Target, PPOD2 peroxidase short form from Hydra vulgaris: MKFKAKMKLCILFMMVTSLFAKEKRATLVHKVAIKALVNGLFVCAEKAGKQSLRANRAQIGPWETFEISFSDSQTLTLKSFANGKFVCAEKNGQFPLIANRDQAGPWETFTIVPNKEGVALKSHANGKFVTAENAGKSYLIANRDNADIWERFVIIYL

Starting design, a 66-residue minibinder: QSKAEKALEMIRLGVNGGGAPPEIVEAFKEFLKKNGIKESPKKYYKSLSKKERKKLAKEFEKFLEQ

Predicted structure:
Amino acid sequence: MKFKAKMKLCILFMMVTSLFAKEKRATLVHKVAIKALVNGLFVCAEKAGKQSLRANRAQIGPWETFEISFSDSQTLTLKSFANGKFVCAEKNGQFPLIANRDQAGPWETFTIVPNKEGVALKSHANGKFVTAENAGKSYLIANRDNADIWERFVIIYL
Amino acid sequence: QSKAEKALEMIRLGVNGGGAPPEIVEAFKEFLKKNGIKESPKKYYKSLSKKERKKLAKEFEKFLEQ
């Protein structure tokens, strides 16, 4: 194995090990789009992030692009490319998700979990799953105790 | 279920990522290669029982520690 290839593997393994640590300090950042499985459409930060998120777009532009930041293998925040703001589960998740915060606290933090053919996102605001309400025809909101088809997403790494 | 188990479960979902960070996917590919497993990560993982998946996740964590 060449020296450069061995060094790349060592760095990779250290990064992954840190994601599994109980007291993690690592942050992995990626550019993503998020597709709702219920309708096959991309989550959009409507009106350049001034409106709540909806899964209603067939193509990926800046309003459908997010910076995902993992603080461990499952804990993450989402920052919208539309306006550089964190996606927030407003009022402890009582209101639809909207990209309007400059800093990330519990209302901006999610746990990603596998859920059949996709993933579910559980909000730290209230411990509930994000749903694409009304089969994706309404806003995204963290109000479900269980994850079914309206709560399933695919993360597309760009 | 451990963090490793959940992360590997997300790999099962496909190439364009069922949510697993790409770094975990790449490390798991190296793990399979080291162990002589030629099948894709998704296909191999799906072939395992629940008990075998738990054991695999533990072995994967040990592999990362070297």

The site combines a helical stretch of the target, from Leu9 to Phe20, with strands and loops that include His30, Phe70, Ile112 to Val119, and Tyr157. The binder faces it with helices 1, 2 and 4 and the loop between the first two. All structures and binding outcomes here are computed, not measured.

## Mutant 1

Q: What's the predicted binding verdict on Glu26→Lys?

A: Unfavorable: much weaker predicted binding. Glu26, in helix 2, rests against target Leu12, and the mutant has no reliable pose. The charge reverses, but that nonpolar contact doesn't explain the loss. The starting design stays.

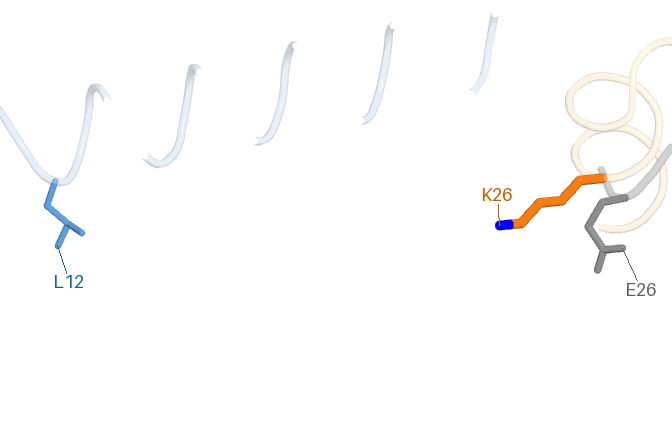
Glu26→Lys beside target Leu12, with the old side chain gray, the new one orange and target residues blue. The close-ups each come from a single predicted structure, whose polar contacts are dashed; the text counts only contacts that most of the models share.

## Mutant 2

Q: Is Leu13→Tyr with Phe60→Gly and Leu64→Asn a predicted gain in affinity?

A: No, predicted affinity drops, and the set is discarded. Leu13 in helix 1 meets target Glu117 and Gly118. In helix 4, Phe60 and Leu64 cover target Phe20, with Leu64 also reaching Val16. The mutant's placement is uncertain, but glycine and asparagine plausibly remove hydrophobic cover.

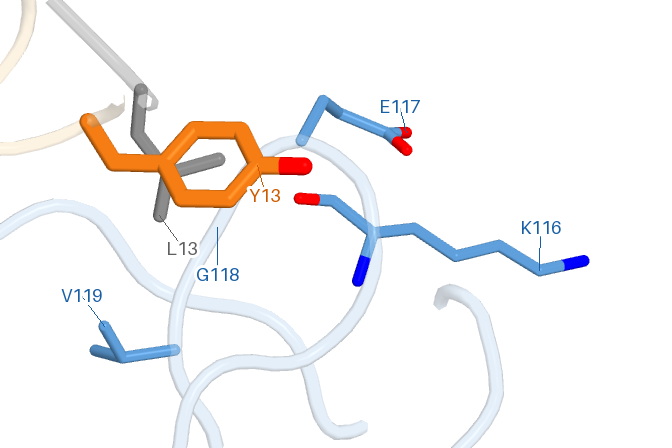
Leu13→Tyr, overlaid on the earlier pose, near target Lys116 to Val119.

## Mutant 3

Q: May I ask whether Glu9→Pro with Pro21→Leu is bad news for predicted binding?

A: Yes, very bad news in the model, so neither is kept. Glu9 touches target Pro114 and the loop's Pro21 touches target Phe70, while the mutant finds no dependable pose. Proline may disrupt helix 1, and leucine may loosen the loop.

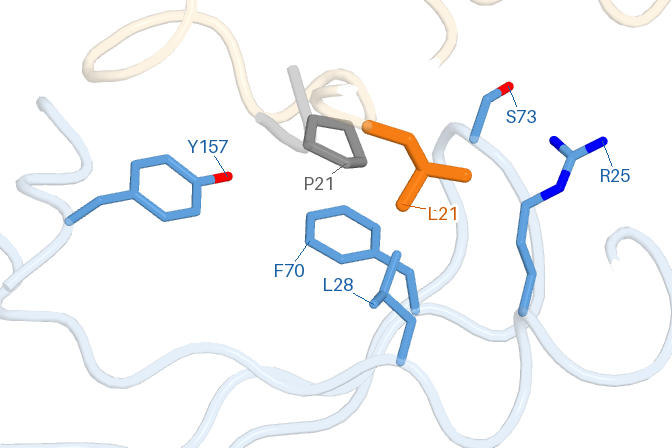
Pro21→Leu near target Leu28, Phe70 and Tyr157.

## Mutant 4

Q: What's the predicted verdict on Ile24→Met with Phe60→Met?

A: Unfavorable: weaker computed binding, and the starting design remains. Ile24 in helix 2 nestles against target Val16, Leu19 and Phe20, which Phe60 also touches. The mutant cannot be placed with confidence. Methionine is hydrophobic too, so shape or rigidity may matter at one or both positions.

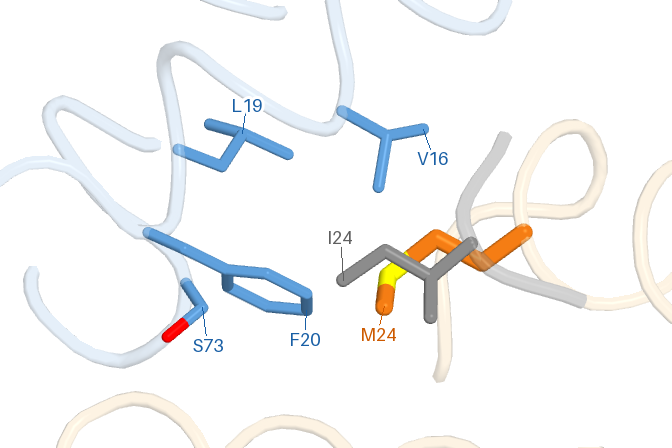
Ile24→Met, overlaid on the earlier pose, near target Val16, Leu19 and Phe20.

## Mutant 5

Q: Is Gly14→Ile a predicted gain-of-affinity substitution?

A: Yes, predicted affinity improves, making this the best design so far. Neither residue at this helix 1 position holds a steady target contact, but the binder shifts. Its Lys6 and Met10 now meet target Phe20, Glu9 replaces Lys6 against target Gln74, and Lys3 loses its contacts. Replacing flexible glycine may steady the helix.

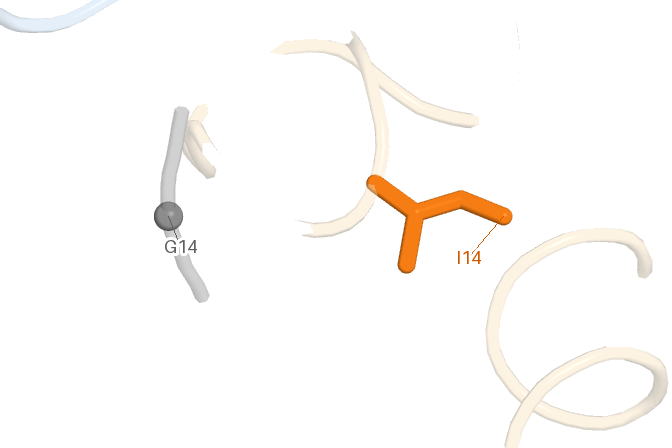
Gly14→Ile, with the old binder overlaid on the new pose and no target residue near enough to draw.

## Mutant 6

Q: Would Ala20→Val with Glu65→Ser be bad news for predicted binding?

A: Yes, the prediction worsens, and both are set aside. Loop residue 20 goes from grazing target Tyr157 to a backbone hydrogen bond with it, while residue 65 in helix 4 only brushes target Thr17 either way. Losses elsewhere may outweigh that bond: binder Lys6 leaves Phe20, Leu13 trades Ile112 for Val119, and Asn16 releases the Asn115 backbone.

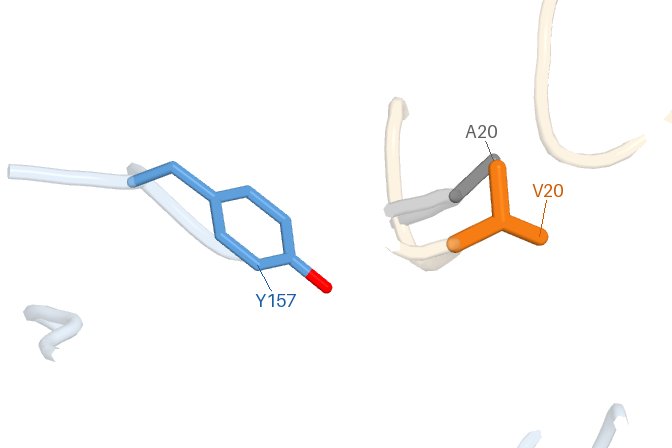
Ala20→Val beside target Tyr157.

## Mutant 7

Q: What's the predicted verdict on Glu23→Asp with Ile24→Val?

A: Unfavorable: far weaker predicted binding, so the pair is dropped. In helix 2, Glu23 hydrogen-bonds to target His30 and lies along Leu12, Met15 and Leu28, while Ile24 meets Val16 and Leu19. No trustworthy pose emerges. Each substitution removes one carbon, perhaps leaving these partners out of reach.

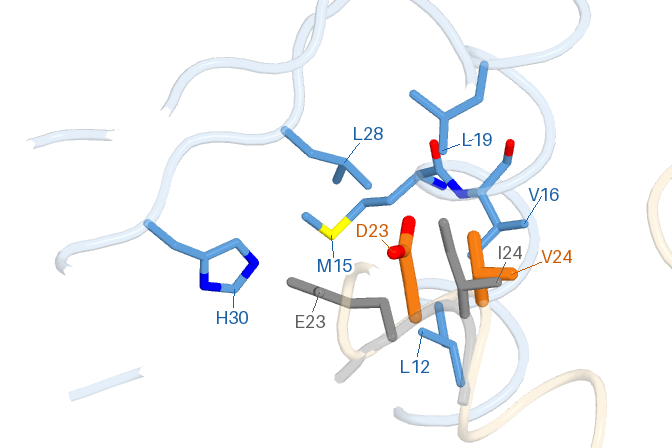
Glu23→Asp and Ile24→Val, overlaid on the earlier pose, near target Leu12, Val16, Leu19 and His30.

## Mutant 8

Q: Is Glu26→Lys with Ala27→Val a predicted gain in affinity?

A: Yes, computed affinity rises, and both join the best design so far. In helix 2, Lys26 lies against target Leu12, which Glu26 now only skims. Ala27 reaches just Leu12, whereas Val27 adds Phe13 and Val16, plausibly filling a hydrophobic gap. Binder Lys6 also gains a hydrogen bond to the Phe20 backbone, though a few hydrophobic contacts lapse elsewhere. Lys26 alone fares badly in mutant 1, so its effect seems to depend on Val27, Ile14 or both.

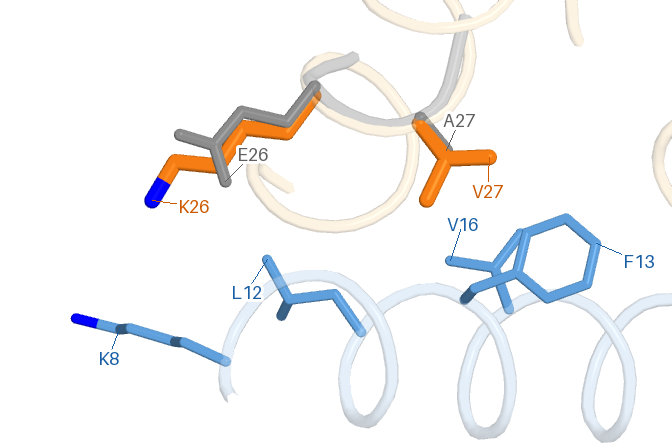
Glu26→Lys and Ala27→Val near target Leu12, Phe13 and Val16.

## Mutant 9

Q: May I ask whether Ala20→Val alone is bad news for predicted binding?

A: Neither good nor bad: the prediction is about the same, and Ala20 stays. Both residues merely graze target Tyr157, so the extra bulk seems to add little. This casts suspicion on Glu65→Ser in mutant 6, although the background differs.

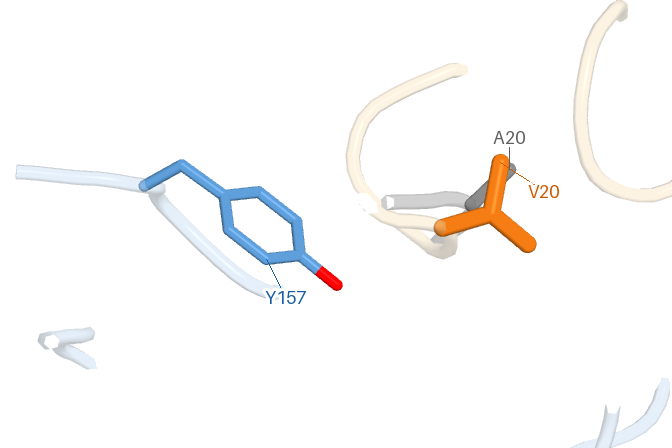
Ala20→Val next to target Tyr157.

## Mutant 10

Q: What's the predicted verdict on Lys6→Met, Glu9→Tyr and Pro21→His together?

A: Unfavorable: much weaker modelled binding, and none is retained. In helix 1, Met6 loses lysine's hold on target Phe20, while Tyr9 keeps Gln74 and Pro114 and adds a hydrogen bond to the Ile112 backbone. In the loop, His21 keeps Leu28 and bonds to the Thr27 backbone, but gives up Phe70 and Tyr157. The binder shifts, taking its Ala7 and Met10 off Phe20. The new hydrogen bonds apparently cannot repay the lost aromatic contacts.

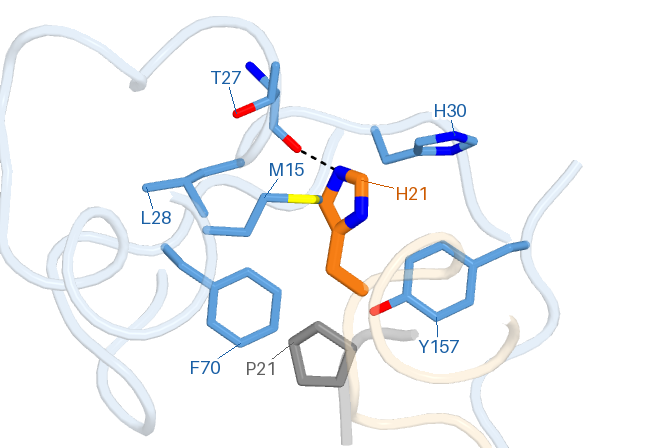
Pro21→His near target Thr27, Leu28, Phe70 and Tyr157.

## Mutant 11

Q: Is Glu23→Leu with Glu65→Asp a predicted gain in affinity?

A: No, predicted affinity falls sharply, and both are rejected. Glu23 bonds to target His30 and touches Leu12 and Leu28, whereas Leu23 meets only Thr27 in a shifted pose. Asp65 loses a marginal contact with target Phe20. Leucine cannot make the His30 hydrogen bond, a likely but unisolated cause.

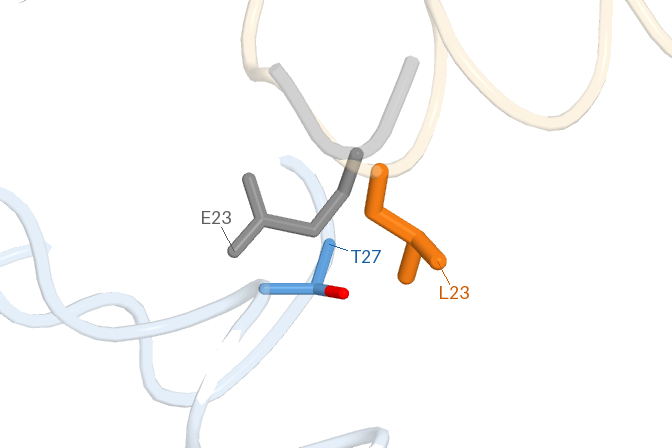
Glu23→Leu near target Thr27, with the old binder overlaid on the new pose.

## Mutant 12

Q: Would Leu13→Glu be bad news for predicted binding?

A: Yes, very bad news by the calculation, so Leu13 stays. It now sits against target Ile112, Val113 and Pro114, and glutamate leaves no credible pose. Burying a charge on this nonpolar patch is probably costly.

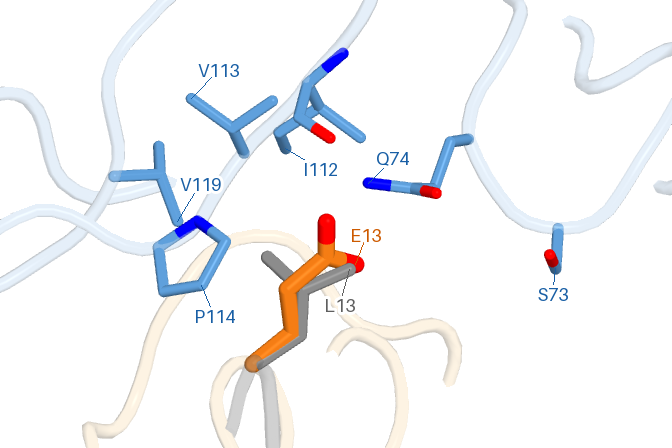
Leu13→Glu, overlaid on the earlier pose, near target Ile112, Val113 and Pro114.

## Mutant 13

Q: What's the predicted verdict on Gly19→Phe with Val27→Phe?

A: Unfavorable: far weaker expected binding, and neither carries forward. The loop's Gly19 hydrogen-bonds through its backbone to target Tyr157, and Val27 fits against Leu12, Phe13 and Val16. The mutant's pose is unresolved, but a large ring could crowd either spot.

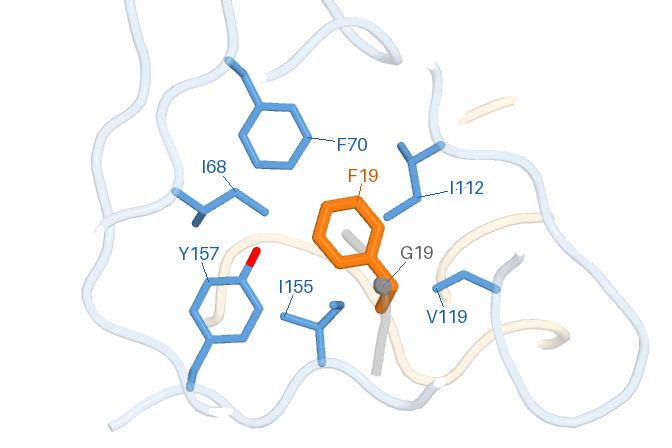
Gly19→Phe near target Phe70, Ile155 and Tyr157.

## Mutant 14

Q: Is the trio Gly19→Ala, Ala20→Val and Val27→Ala a predicted gain in affinity?

A: No, computed affinity drops steeply, and the trio is discarded. No convincing pose remains. Ala20→Val alone is neutral, which points to the other two. Even a methyl group at 19 may disturb the loop's bond to target Tyr157, and Ala27 presumably surrenders valine's reach to Phe13 and Val16.

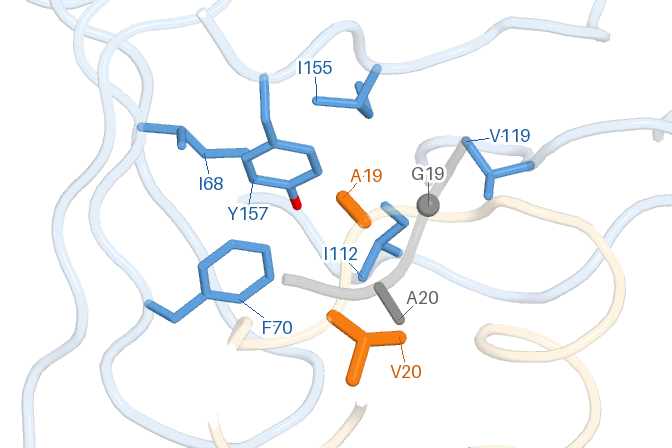
Gly19→Ala and Ala20→Val, overlaid on the earlier pose, near target Phe70, Ile155 and Tyr157.

## Mutant 15

Q: May I ask whether Lys3→Asp with Leu13→Ile is bad news for predicted binding?

A: No, it's good news in the model, and this becomes the best design so far. In helix 1, Ile13 keeps target Ile112, Val113 and Pro114 and adds Val119. Residue 3 trades a faint contact with target Phe20 for one with Lys22. Binder Ile24 regains Leu19, while Lys6 and Ala7 leave Phe20. Isoleucine's branching may suit the patch better, though aspartate could also help near the positive Lys22.

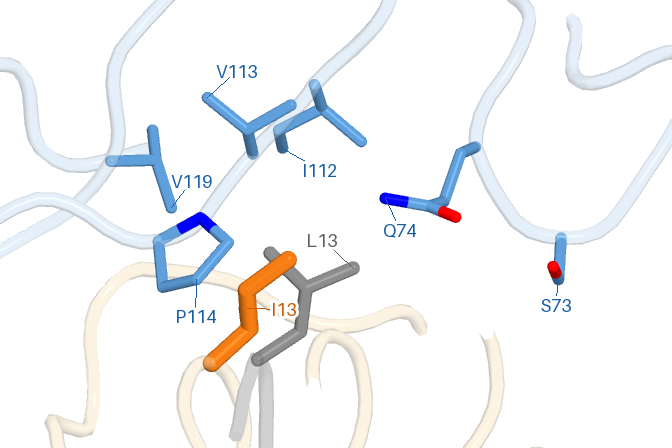
Leu13→Ile near target Ile112, Val113, Pro114 and Val119.

## Mutant 16

Q: What's the predicted verdict on Arg12→Lys, Asn16→Tyr and Glu30→Arg together?

A: Favorable: stronger predicted binding, and all three are kept. Lys12 in helix 1 preserves the contact with target Pro114, as Arg30 in helix 2 does with Leu9. At 16, in helix 1, asparagine's hydrogen bonds to the backbone of target Asn115 and Gly118 give way to tyrosine's light touch on Lys116 and Glu117. These contacts don't explain the gain.

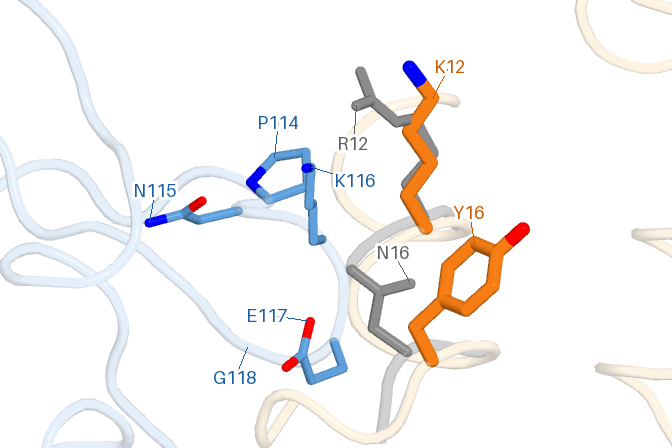
Arg12→Lys and Asn16→Tyr near target Pro114 to Gly118.

## What the target wants

Mutant 16 is the best design overall, with a confidently modelled interface and far stronger predicted binding than the start. It carries Lys3→Asp, Arg12→Lys, Leu13→Ile, Gly14→Ile, Asn16→Tyr, Glu26→Lys, Ala27→Val and Glu30→Arg.

Final sequence: QSDAEKALEMIKIIVYGGGAPPEIVKVFKRFLKKNGIKESPKKYYKSLSKKERKKLAKEFEKFLEQ

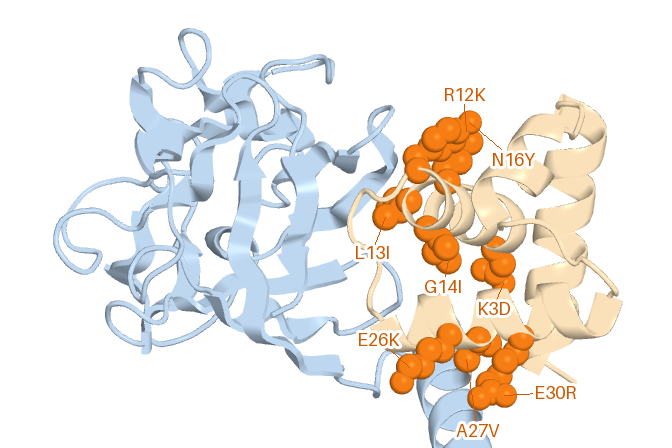
The final complex, target pale blue and binder pale orange, with side chains that differ from the start as orange spheres.

The predictions favor hydrophobic cover for the target's helix: binder Ile24 and Val27 against Leu12, Val16, Leu19 and Phe20, supported by Met10, Phe63 and Leu64. They also favor a branched nonpolar residue at binder position 13, against target Ile112 to Pro114 and Val119, and isoleucine over glycine at 14, away from direct contact.

The best-ranked designs keep Gly19 for its backbone bond to target Tyr157, Pro21 against Leu28 and Phe70, and Glu23 long and polar enough to bond to His30. Long side chains such as Lys12, Lys26 and Arg30 can lie against nonpolar target residues, though Lys26 depends on its context.

The predictions argue most directly against a negative charge at 13. With less certainty, because the substitutions come in groups, they discourage proline within helix 1, any side chain at 19, replacing Pro21 or Glu23, shrinking or greatly enlarging Val27, and stripping hydrophobic side chains from helix 4.